# Stepwise substitutions in a minibinder against TonB

The target was the energy transducer TonB from Carboxylicivirga.

Target sequence: MERLNQYEGNTTLFYGAKPIDDSEPLYFIVEQMPVFPGGEQGLRKYISQSVKYPVEAQKMRAQGRVYISFVVDKNGNLKDIKVARSVDYNLDKEALRVISNMPKWIPGYLNGEPVDVSYTIPINFILQCNADRMLNVDNF

Starting minibinder sequence: MSKEERLMARILELNRQYYEMMSELNKEYPAESPESVEMFYRKSQEIKEMMVEKIREAVRKSRQ

Predicted structure:
Amino acid sequence: MERLNQYEGNTTLFYGAKPIDDSEPLYFIVEQMPVFPGGEQGLRKYISQSVKYPVEAQKMRAQGRVYISFVVDKNGNLKDIKVARSVDYNLDKEALRVISNMPKWIPGYLNGEPVDVSYTIPINFILQCNADRMLNVDNF
Amino acid sequence: MSKEERLMARILELNRQYYEMMSELNKEYPAESPESVEMFYRKSQEIKEMMVEKIREAVRKSRQ
Repeated sequence: MERLNQYEGNTTLFYGAKPIDDSEPLYFIVEQMPVFPGGEQGLRKYISQSVKYPVEAQKMRAQGRVYISFVVDKNGNLKDIKVARSVDYNLDKEALRVISNMPKWIPGYLNGEPVDVSYTIPINFILQCNADRMLNVDNF
Repeated sequence: MSKEERLMARILELNRQYYEMMSELNKEYPAESPESVEMFYRKSQEIKEMMVEKIREAVRKSRQ
């Protein structure tokens, strides 16, 4: 059976399919990556505490990994926040809400200069066997 | 090619390689279990650290 999920090759290439802005290069990996306040642990904590499994998604037993991409600009502000890989409308909406409410980041740097960096965060929604228990997404 | 142009070409190539490795990792570890998600996280951090170091090396070499 070869009707595999076509989207595995179409995960929208969340790490740089692009579109590359012709006016400035867009980076995905640089000398100093953008940093969420409190670093990696701060980011994991923020997501863990912020994400809420939508009730409608629980009822439909929707789960998976939603990818949200955005650009951390030279000033640490987030722009171009979008769903890079969709799973379910309600999960996508919740993931967007969480990312959109993030505080300012420390921008990325390349060769001593702040640069815009494309960043993609996976938000994982996994249901447990017990339907009355919500599993918090905690794996960024 | 100027020194600056060689650095930029190297940086863009490393970004392309990073993209490819992350795309493959995403295929290998779908979000189907907590174990797969944790493995994706760990390996993605390893790839990021490796590529950041390659970027740093390229910048250092460009200053010589």

Binding was never measured; every structure and outcome described here was predicted computationally.

## 1. Position 19

Methionine in place of the binder's Tyr19, on helix 1, gave a predicted gain over the starting design and became the current lead. The tyrosine had rested against target Leu13 and Tyr15. Methionine kept Tyr15 and exchanged Leu13 for Phe28, while binder Leu12 gained a contact with target Tyr27. A flexible, nonpolar chain may have fitted between the target's rings more easily than another ring.

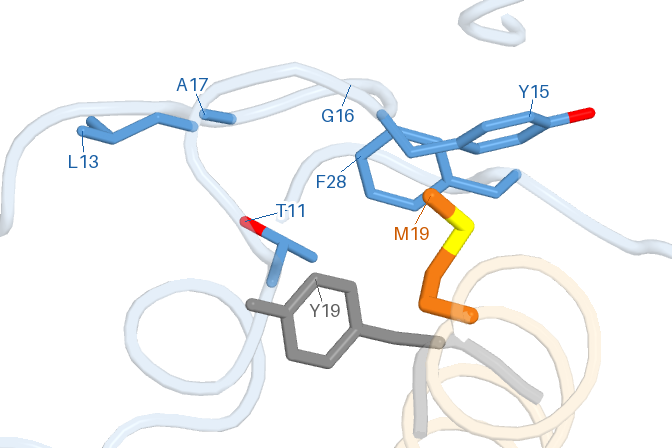
Methionine (orange) in place of binder Tyr19 (gray), with target residues including Leu13, Tyr15 and Phe28 in blue. The close-ups each come from a single predicted structure, whose polar contacts are dashed; some don't hold up in repeat predictions, and the text doesn't count them.

## 2. Positions 18 and 38

Aspartate in place of Tyr18, together with methionine in place of Glu38, produced a large predicted loss. Position 18 kept target Ile29 but lost Phe28, as did binder Met19 in the shifted pose. On helix 2, the uncharged Met38 could not maintain the salt bridge to target Arg44. Either loss could have mattered, and neither substitution was kept.

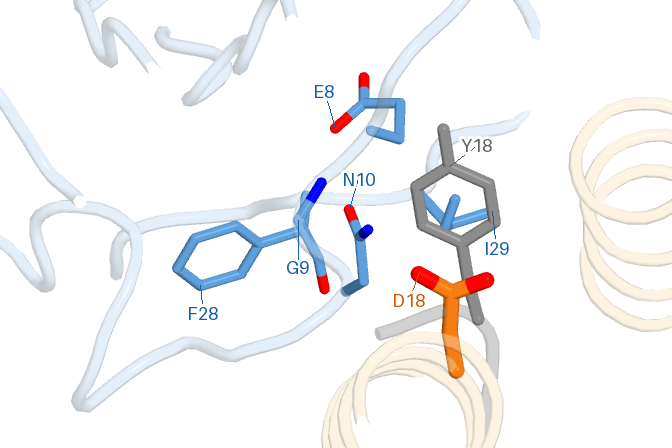
Aspartate in place of Tyr18, shown with target Phe28 and Ile29.

## 3. Position 37

With isoleucine in place of Val37, the modelled interaction was essentially unchanged. The larger helix 2 side chain retained target Asn124 and Ile126 and also reached Asp138, while binder Ala31 lost target Gly64. The extra carbon brought no evident net benefit, and valine stayed.

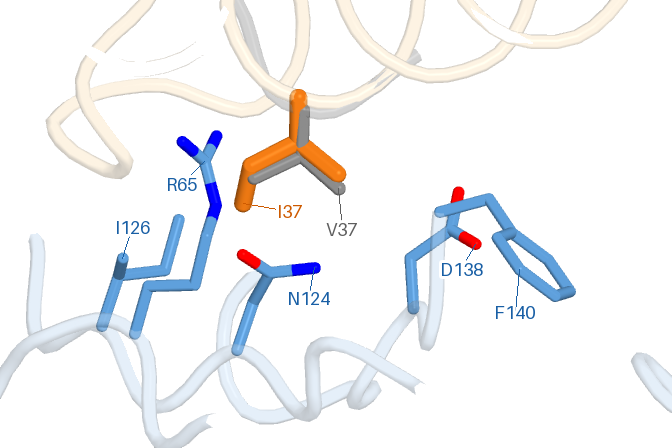
Isoleucine in place of Val37, with target Asn124, Ile126 and Asp138.

## 4. Positions 14 and 15

Methionine in place of Leu14 and phenylalanine in place of Asn15 left the design about level with the current lead. Both residues at position 14 only grazed target Ile29. Phenylalanine could not reproduce the asparagine's hydrogen bonds to the backbone of target Phe28 and Ile29, and helix 1 lost its packing against target Tyr27. New contacts with target Asn111, Gly9 and Tyr67 may have compensated as the binder moved. The pair was not adopted.

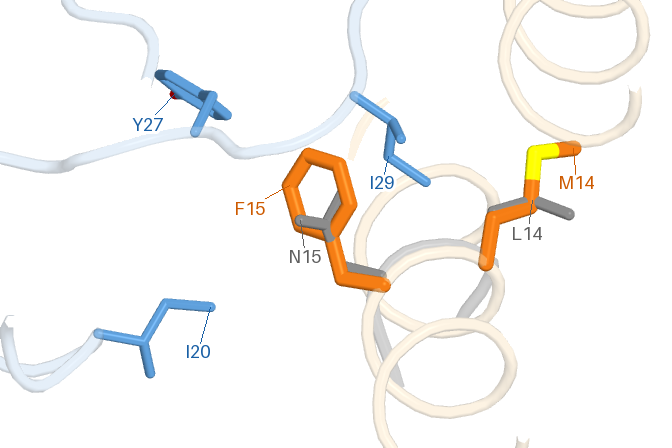
Phenylalanine in place of Asn15 and methionine in place of Leu14, with target Ile20, Tyr27 and Ile29 and the old binder overlaid on the new pose.

## 5. Positions 11 and 41

The design with valine in place of Ile11 and lysine in place of Tyr41 was superior by the score and became the current lead. Valine preserved the packing against target Tyr27 and Leu110, while position 41 traded contact with target Arg44 for a hydrogen bond to the Asn139 backbone. The binder resettled, bringing its Leu7 onto target Asn111 and its Lys48 onto target Ile29, and parting its Asn26 from target Arg65 and Tyr67. Neither substitution could be credited separately.

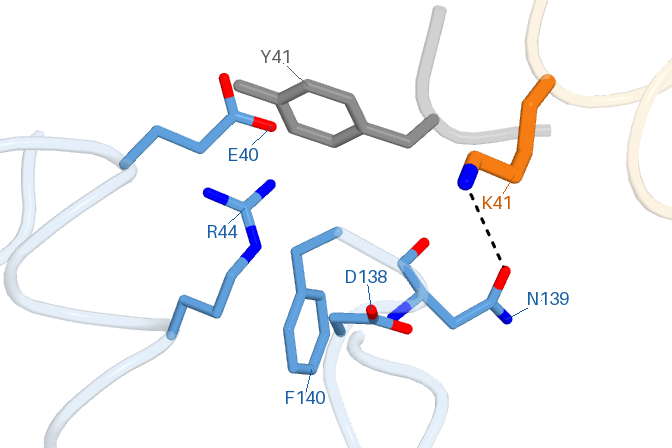
Lysine in place of Tyr41, with target Glu40, Arg44 and Asn139.

## 6. Position 12

Phenylalanine in place of Leu12 was predicted to weaken binding and was dropped. Both side chains lay against target Tyr27, and binder Met8 even gained target Leu110 as the pose moved. The contacts did not explain the loss, although a rigid ring may have fitted less comfortably.

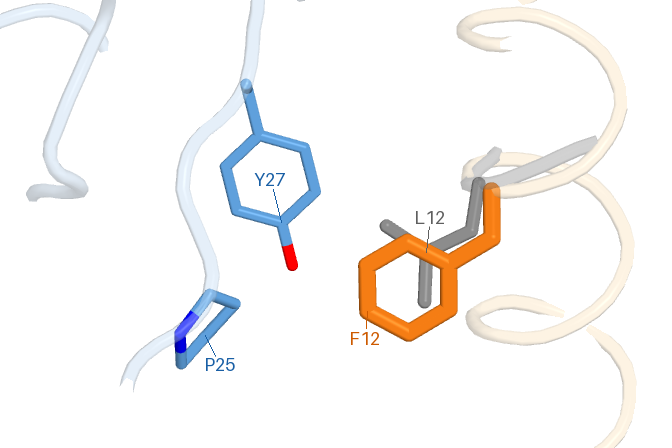
Phenylalanine in place of Leu12, with target Pro25 and Tyr27 and the old binder overlaid on the new pose.

## 7. Positions 19 and 23

This step put histidine in place of Met19 and lysine in place of Ser23, and the modelled interaction got weaker. In an altered pose, histidine kept target Phe28 and added Phe14, which Lys23 also brushed; the serine had had no stable partner. A polar ring perhaps suited these phenylalanines less than methionine did, but the lysine could also have been responsible. The current lead stood.

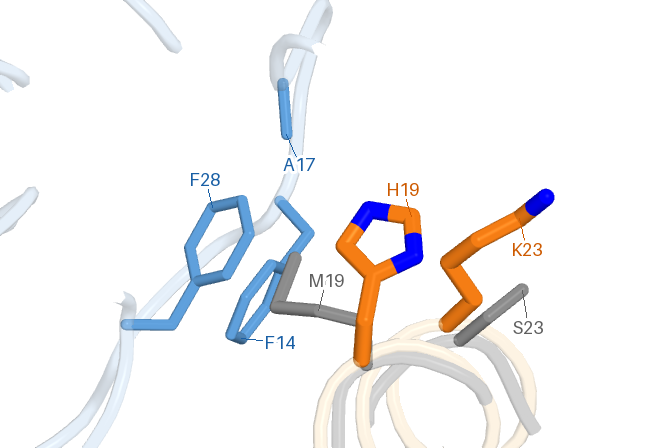
Histidine in place of Met19 and lysine in place of Ser23, with target Phe14 and Phe28 and the old binder superposed on the new pose.

## 8. Position 51

Tryptophan in place of Met51 made no appreciable difference to the prediction. The pose shifted, and the large ring settled against target Ile29, which methionine had only skimmed. Fuller contact from this helix 2 position thus offered no clear advantage, and methionine remained.

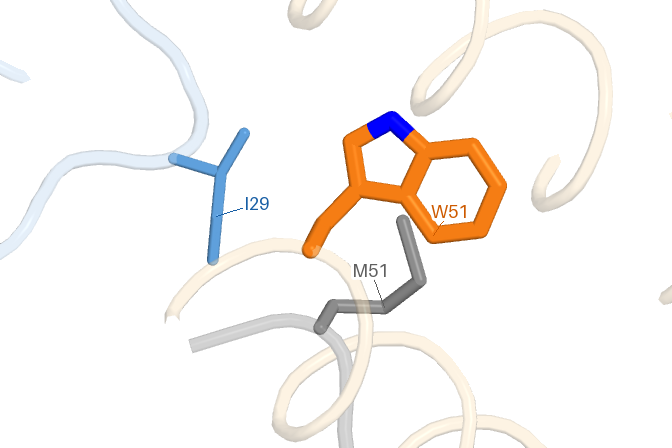
Tryptophan in place of Met51, with target Ile29.

## 9. Position 15

Histidine in place of Asn15 was far inferior by the score and was discarded. Like asparagine, it touched target Tyr27 and Ile29 and hydrogen-bonded to the backbone of Phe28 and Ile29; it also packed against Phe28. However, the binder moved, and its Leu12, Tyr18 and Lys48 lost target Tyr27, Phe28 and Ile29, respectively, although its Met51 gained Ile29. The ring may have preserved the hydrogen bonds at the expense of surrounding packing.

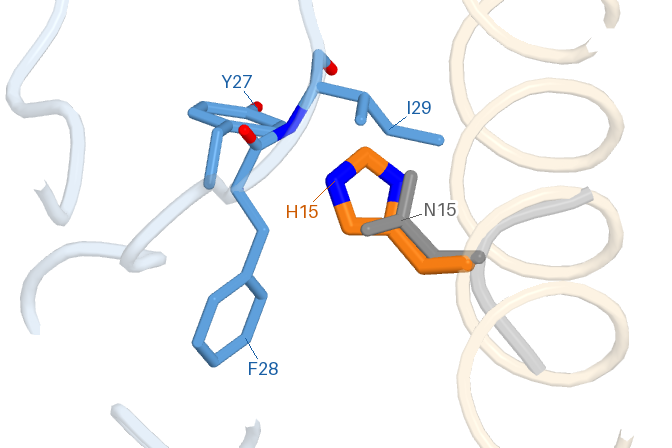
Histidine in place of Asn15, with target Tyr27, Phe28 and Ile29 and the old binder overlaid on the new pose.

## 10. Position 26

Glutamate in place of Asn26 yielded neither a predicted gain nor a loss. Neither side chain held a lasting contact with the target from this end of helix 1, which probably explained why the added charge mattered little. It was not carried forward.

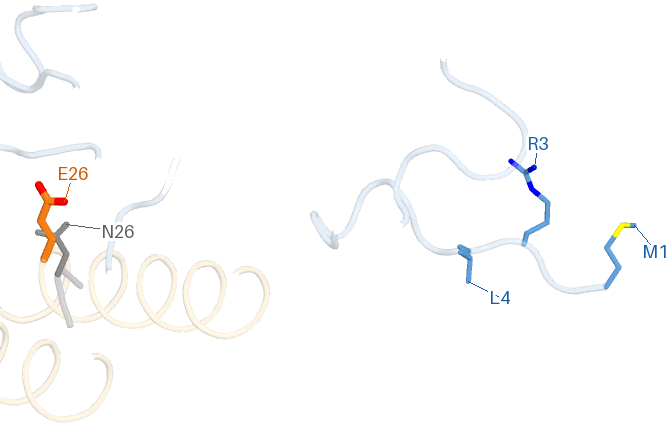
Glutamate in place of Asn26, with target Met1, Arg3 and Leu4.

## 11. Positions 12 and 63

Isoleucine in place of both Leu12 and Arg63 brought a predicted loss. The pose changed, and Ile12, branched closer to its backbone, scarcely reached target Tyr27, where leucine had packed. The nonpolar Ile63 could not replace the arginine's hydrogen bond to target Asn111. Either could have contributed, and both were set aside.

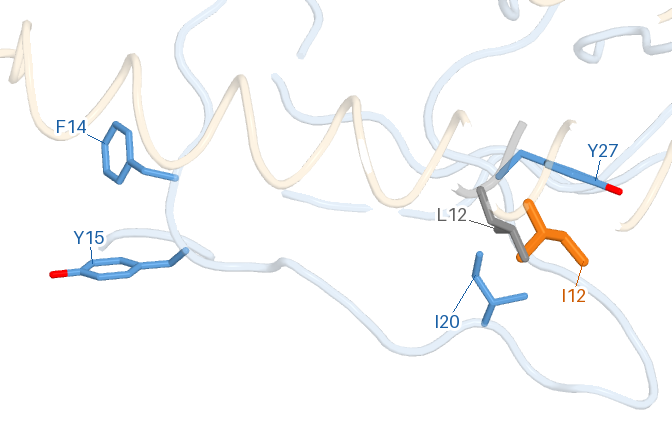
Isoleucine in place of Leu12, with target Phe14, Ile20 and Tyr27.

## 12. Position 41

With threonine in place of Lys41, the modelled interaction weakened. Lysine had hydrogen-bonded to the backbone of target Asn139, whereas threonine found no consistent partner in the shifted pose. It was presumably too short to span the gap, and lysine was retained.

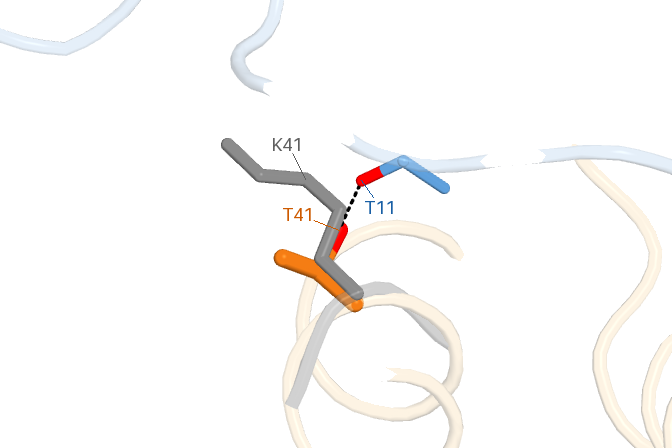
Threonine in place of Lys41, with target Thr11 and the old binder superposed on the new pose.

## 13. Positions 18 and 56

Histidine in place of Tyr18, combined with lysine in place of Arg56, was predicted to weaken binding greatly. Like aspartate in step 2, histidine kept target Ile29 but lost Phe28. Lysine gave up the arginine's hydrogen bond to the backbone of target Glu31 and most of its packing there, despite carrying the same charge. The binder's movement also brought its Lys41 near the similarly positive target Arg65. These effects could not be separated, and the pair was rejected.

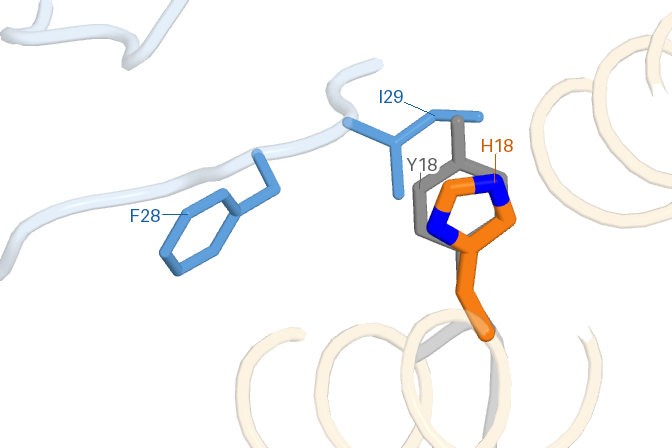
Histidine in place of Tyr18, with target Phe28 and Ile29.

## 14. Position 55

Leucine in place of Ile55 proved inferior by the score, leaving the current lead unchanged. Both isomers contacted target Ile29 and Val30, but binder Leu12 lost target Tyr27 while binder Met22 gained target Thr11. Different branching on helix 2 may therefore have changed how the whole binder sat.

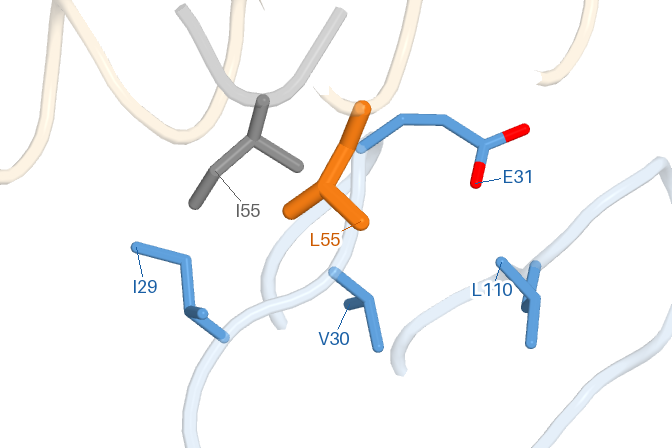
Leucine in place of Ile55, with target Ile29, Val30 and Glu31.

## 15. Positions 13 and 15

Glutamine in place of Glu13 and arginine in place of Asn15 led to a large predicted loss and were not kept. The variant could not be placed reliably on the target, so its contacts were unknown. Glu13 had lacked a steady partner, whereas Asn15 had bonded to the backbone of target Phe28 and Ile29, making arginine the likelier, though unproven, cause.

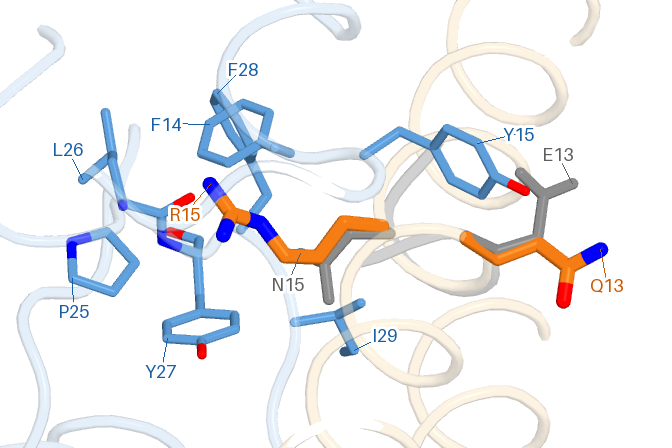
Arginine in place of Asn15 and glutamine in place of Glu13, laid onto the earlier design's pose, with target Tyr27, Phe28 and Ile29.

## 16. Positions 8 and 26

Tryptophan in place of Met8, alongside glutamate in place of Asn26, made the modelled interaction weaker. As the pose shifted, position 8 moved from target Pro25 to Tyr27 and Leu110, and Glu26 formed a salt bridge with target Arg85. Because glutamate alone had been neutral on the same design in step 10, the bulky tryptophan was the more probable liability. Neither was adopted.

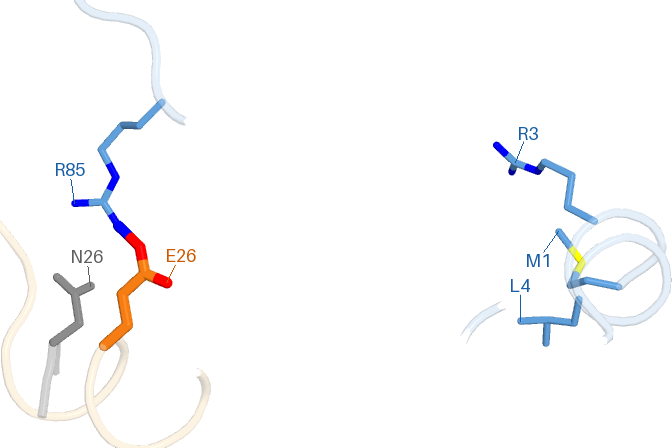
Glutamate in place of Asn26, with target Arg3 and Arg85.

## 17. Positions 37 and 51

Serine in place of Val37 and glycine in place of Met51 were together predicted to strengthen binding, and this design became the current lead. Valine had simply leaned against target Arg65; serine hydrogen-bonded to it through both side chain and backbone. Position 51 remained marginal to target Ile29. In the new pose, binder Asn26 bonded to target Arg85, Met8 reached target Leu110, Leu12 moved from target Tyr27 to Pro25, and Lys48 left target Ile29. A polar partner for the arginine plausibly helped, but glycine's share was unresolved.

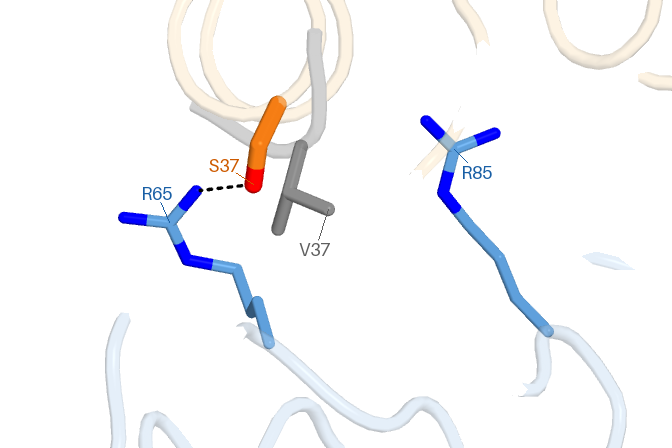
Serine in place of Val37, with target Arg65 and Arg85 and the old binder overlaid on the new pose.

## 18. Positions 15 and 63

The variant with valine in place of Asn15 and tyrosine in place of Arg63 was markedly inferior by the score and was dropped. Valine touched target Phe28 but lost Tyr27 and the backbone hydrogen bonds, and binder Leu12 slipped off target Pro25. Tyr63 hydrogen-bonded to target Asn111, which arginine had only brushed in the current lead. The lost Asn15 contacts were a plausible cause, though not an isolated one.

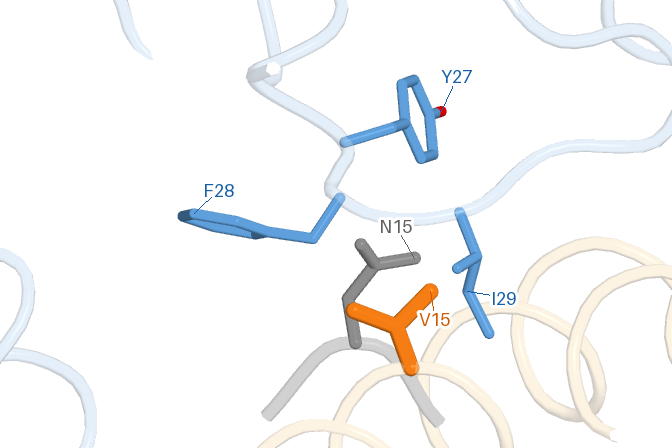
Valine in place of Asn15, with target Tyr27, Phe28 and Ile29.

## 19. Positions 19 and 55

With tyrosine in place of both Met19 and Ile55, the predicted loss was large, and the current lead stood. No dependable pose emerged. Methionine had contacted target Phe14 and Phe28, and isoleucine target Ile29, Val30 and Glu31. Step 1 had already favored methionine over tyrosine, and step 14 had shown position 55 to be sensitive, so both rings may have fitted poorly.

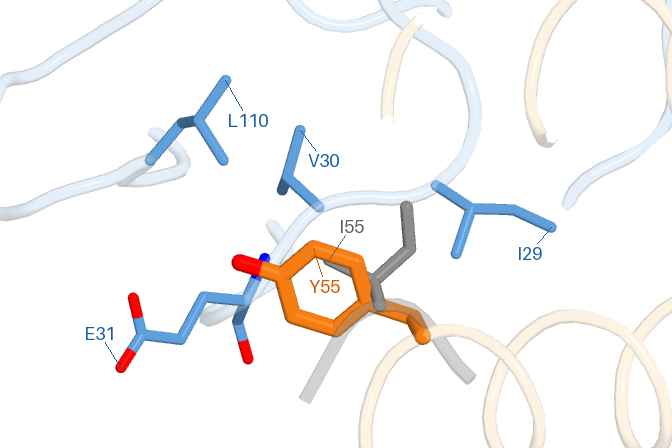
Tyrosine in place of Ile55, with target Ile29, Val30, Glu31 and Leu110.

## The final design and the target's preferences

The best design came from step 17 and was far superior to the start by the score, with a confidently predicted interface. It carried valine in place of Ile11, methionine in place of Tyr19, serine in place of Val37, lysine in place of Tyr41 and glycine in place of Met51.

Final sequence: MSKEERLMARVLELNRQYMEMMSELNKEYPAESPESSEMFKRKSQEIKEMGVEKIREAVRKSRQ

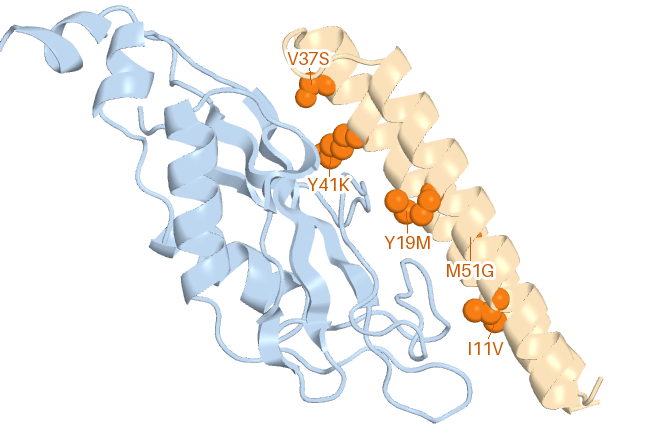
The final complex, with the target pale blue, the binder pale orange and side chains differing from the start as orange spheres.

The predictions favored a binder whose two helices gripped the target loop from Tyr27 to Glu31. On helix 1, this meant moderately sized nonpolar residues at positions 8, 11 and 12 against target Pro25, Tyr27 and Leu110, asparagine at 15 bonding to the loop's backbone, tyrosine at 18 over Phe28 and Ile29, and flexible methionine at 19 against Phe14 and Phe28. On helix 2, binder Val52, Ile55 and Val59 supplied aliphatic packing, while Arg56 bonded to the backbone of target Glu31.

Around target Arg65 and Arg85, the favored partners were mostly polar: binder Asn26, Ser37, Glu38 and the Tyr29 backbone, with Phe40 packing alongside. Lysine was preferred to threonine at 41, although it ended near the like charge of target Arg65.

The predictions disfavored phenylalanine at 12 and even leucine at 55. Replacing Tyr18 accompanied large losses, though only in paired substitutions, and so did every replacement of Asn15 except phenylalanine, tested in a pair on an earlier design. Added bulk at 37 or 51 gained nothing, suggesting that fit along the loop mattered more than extra contact.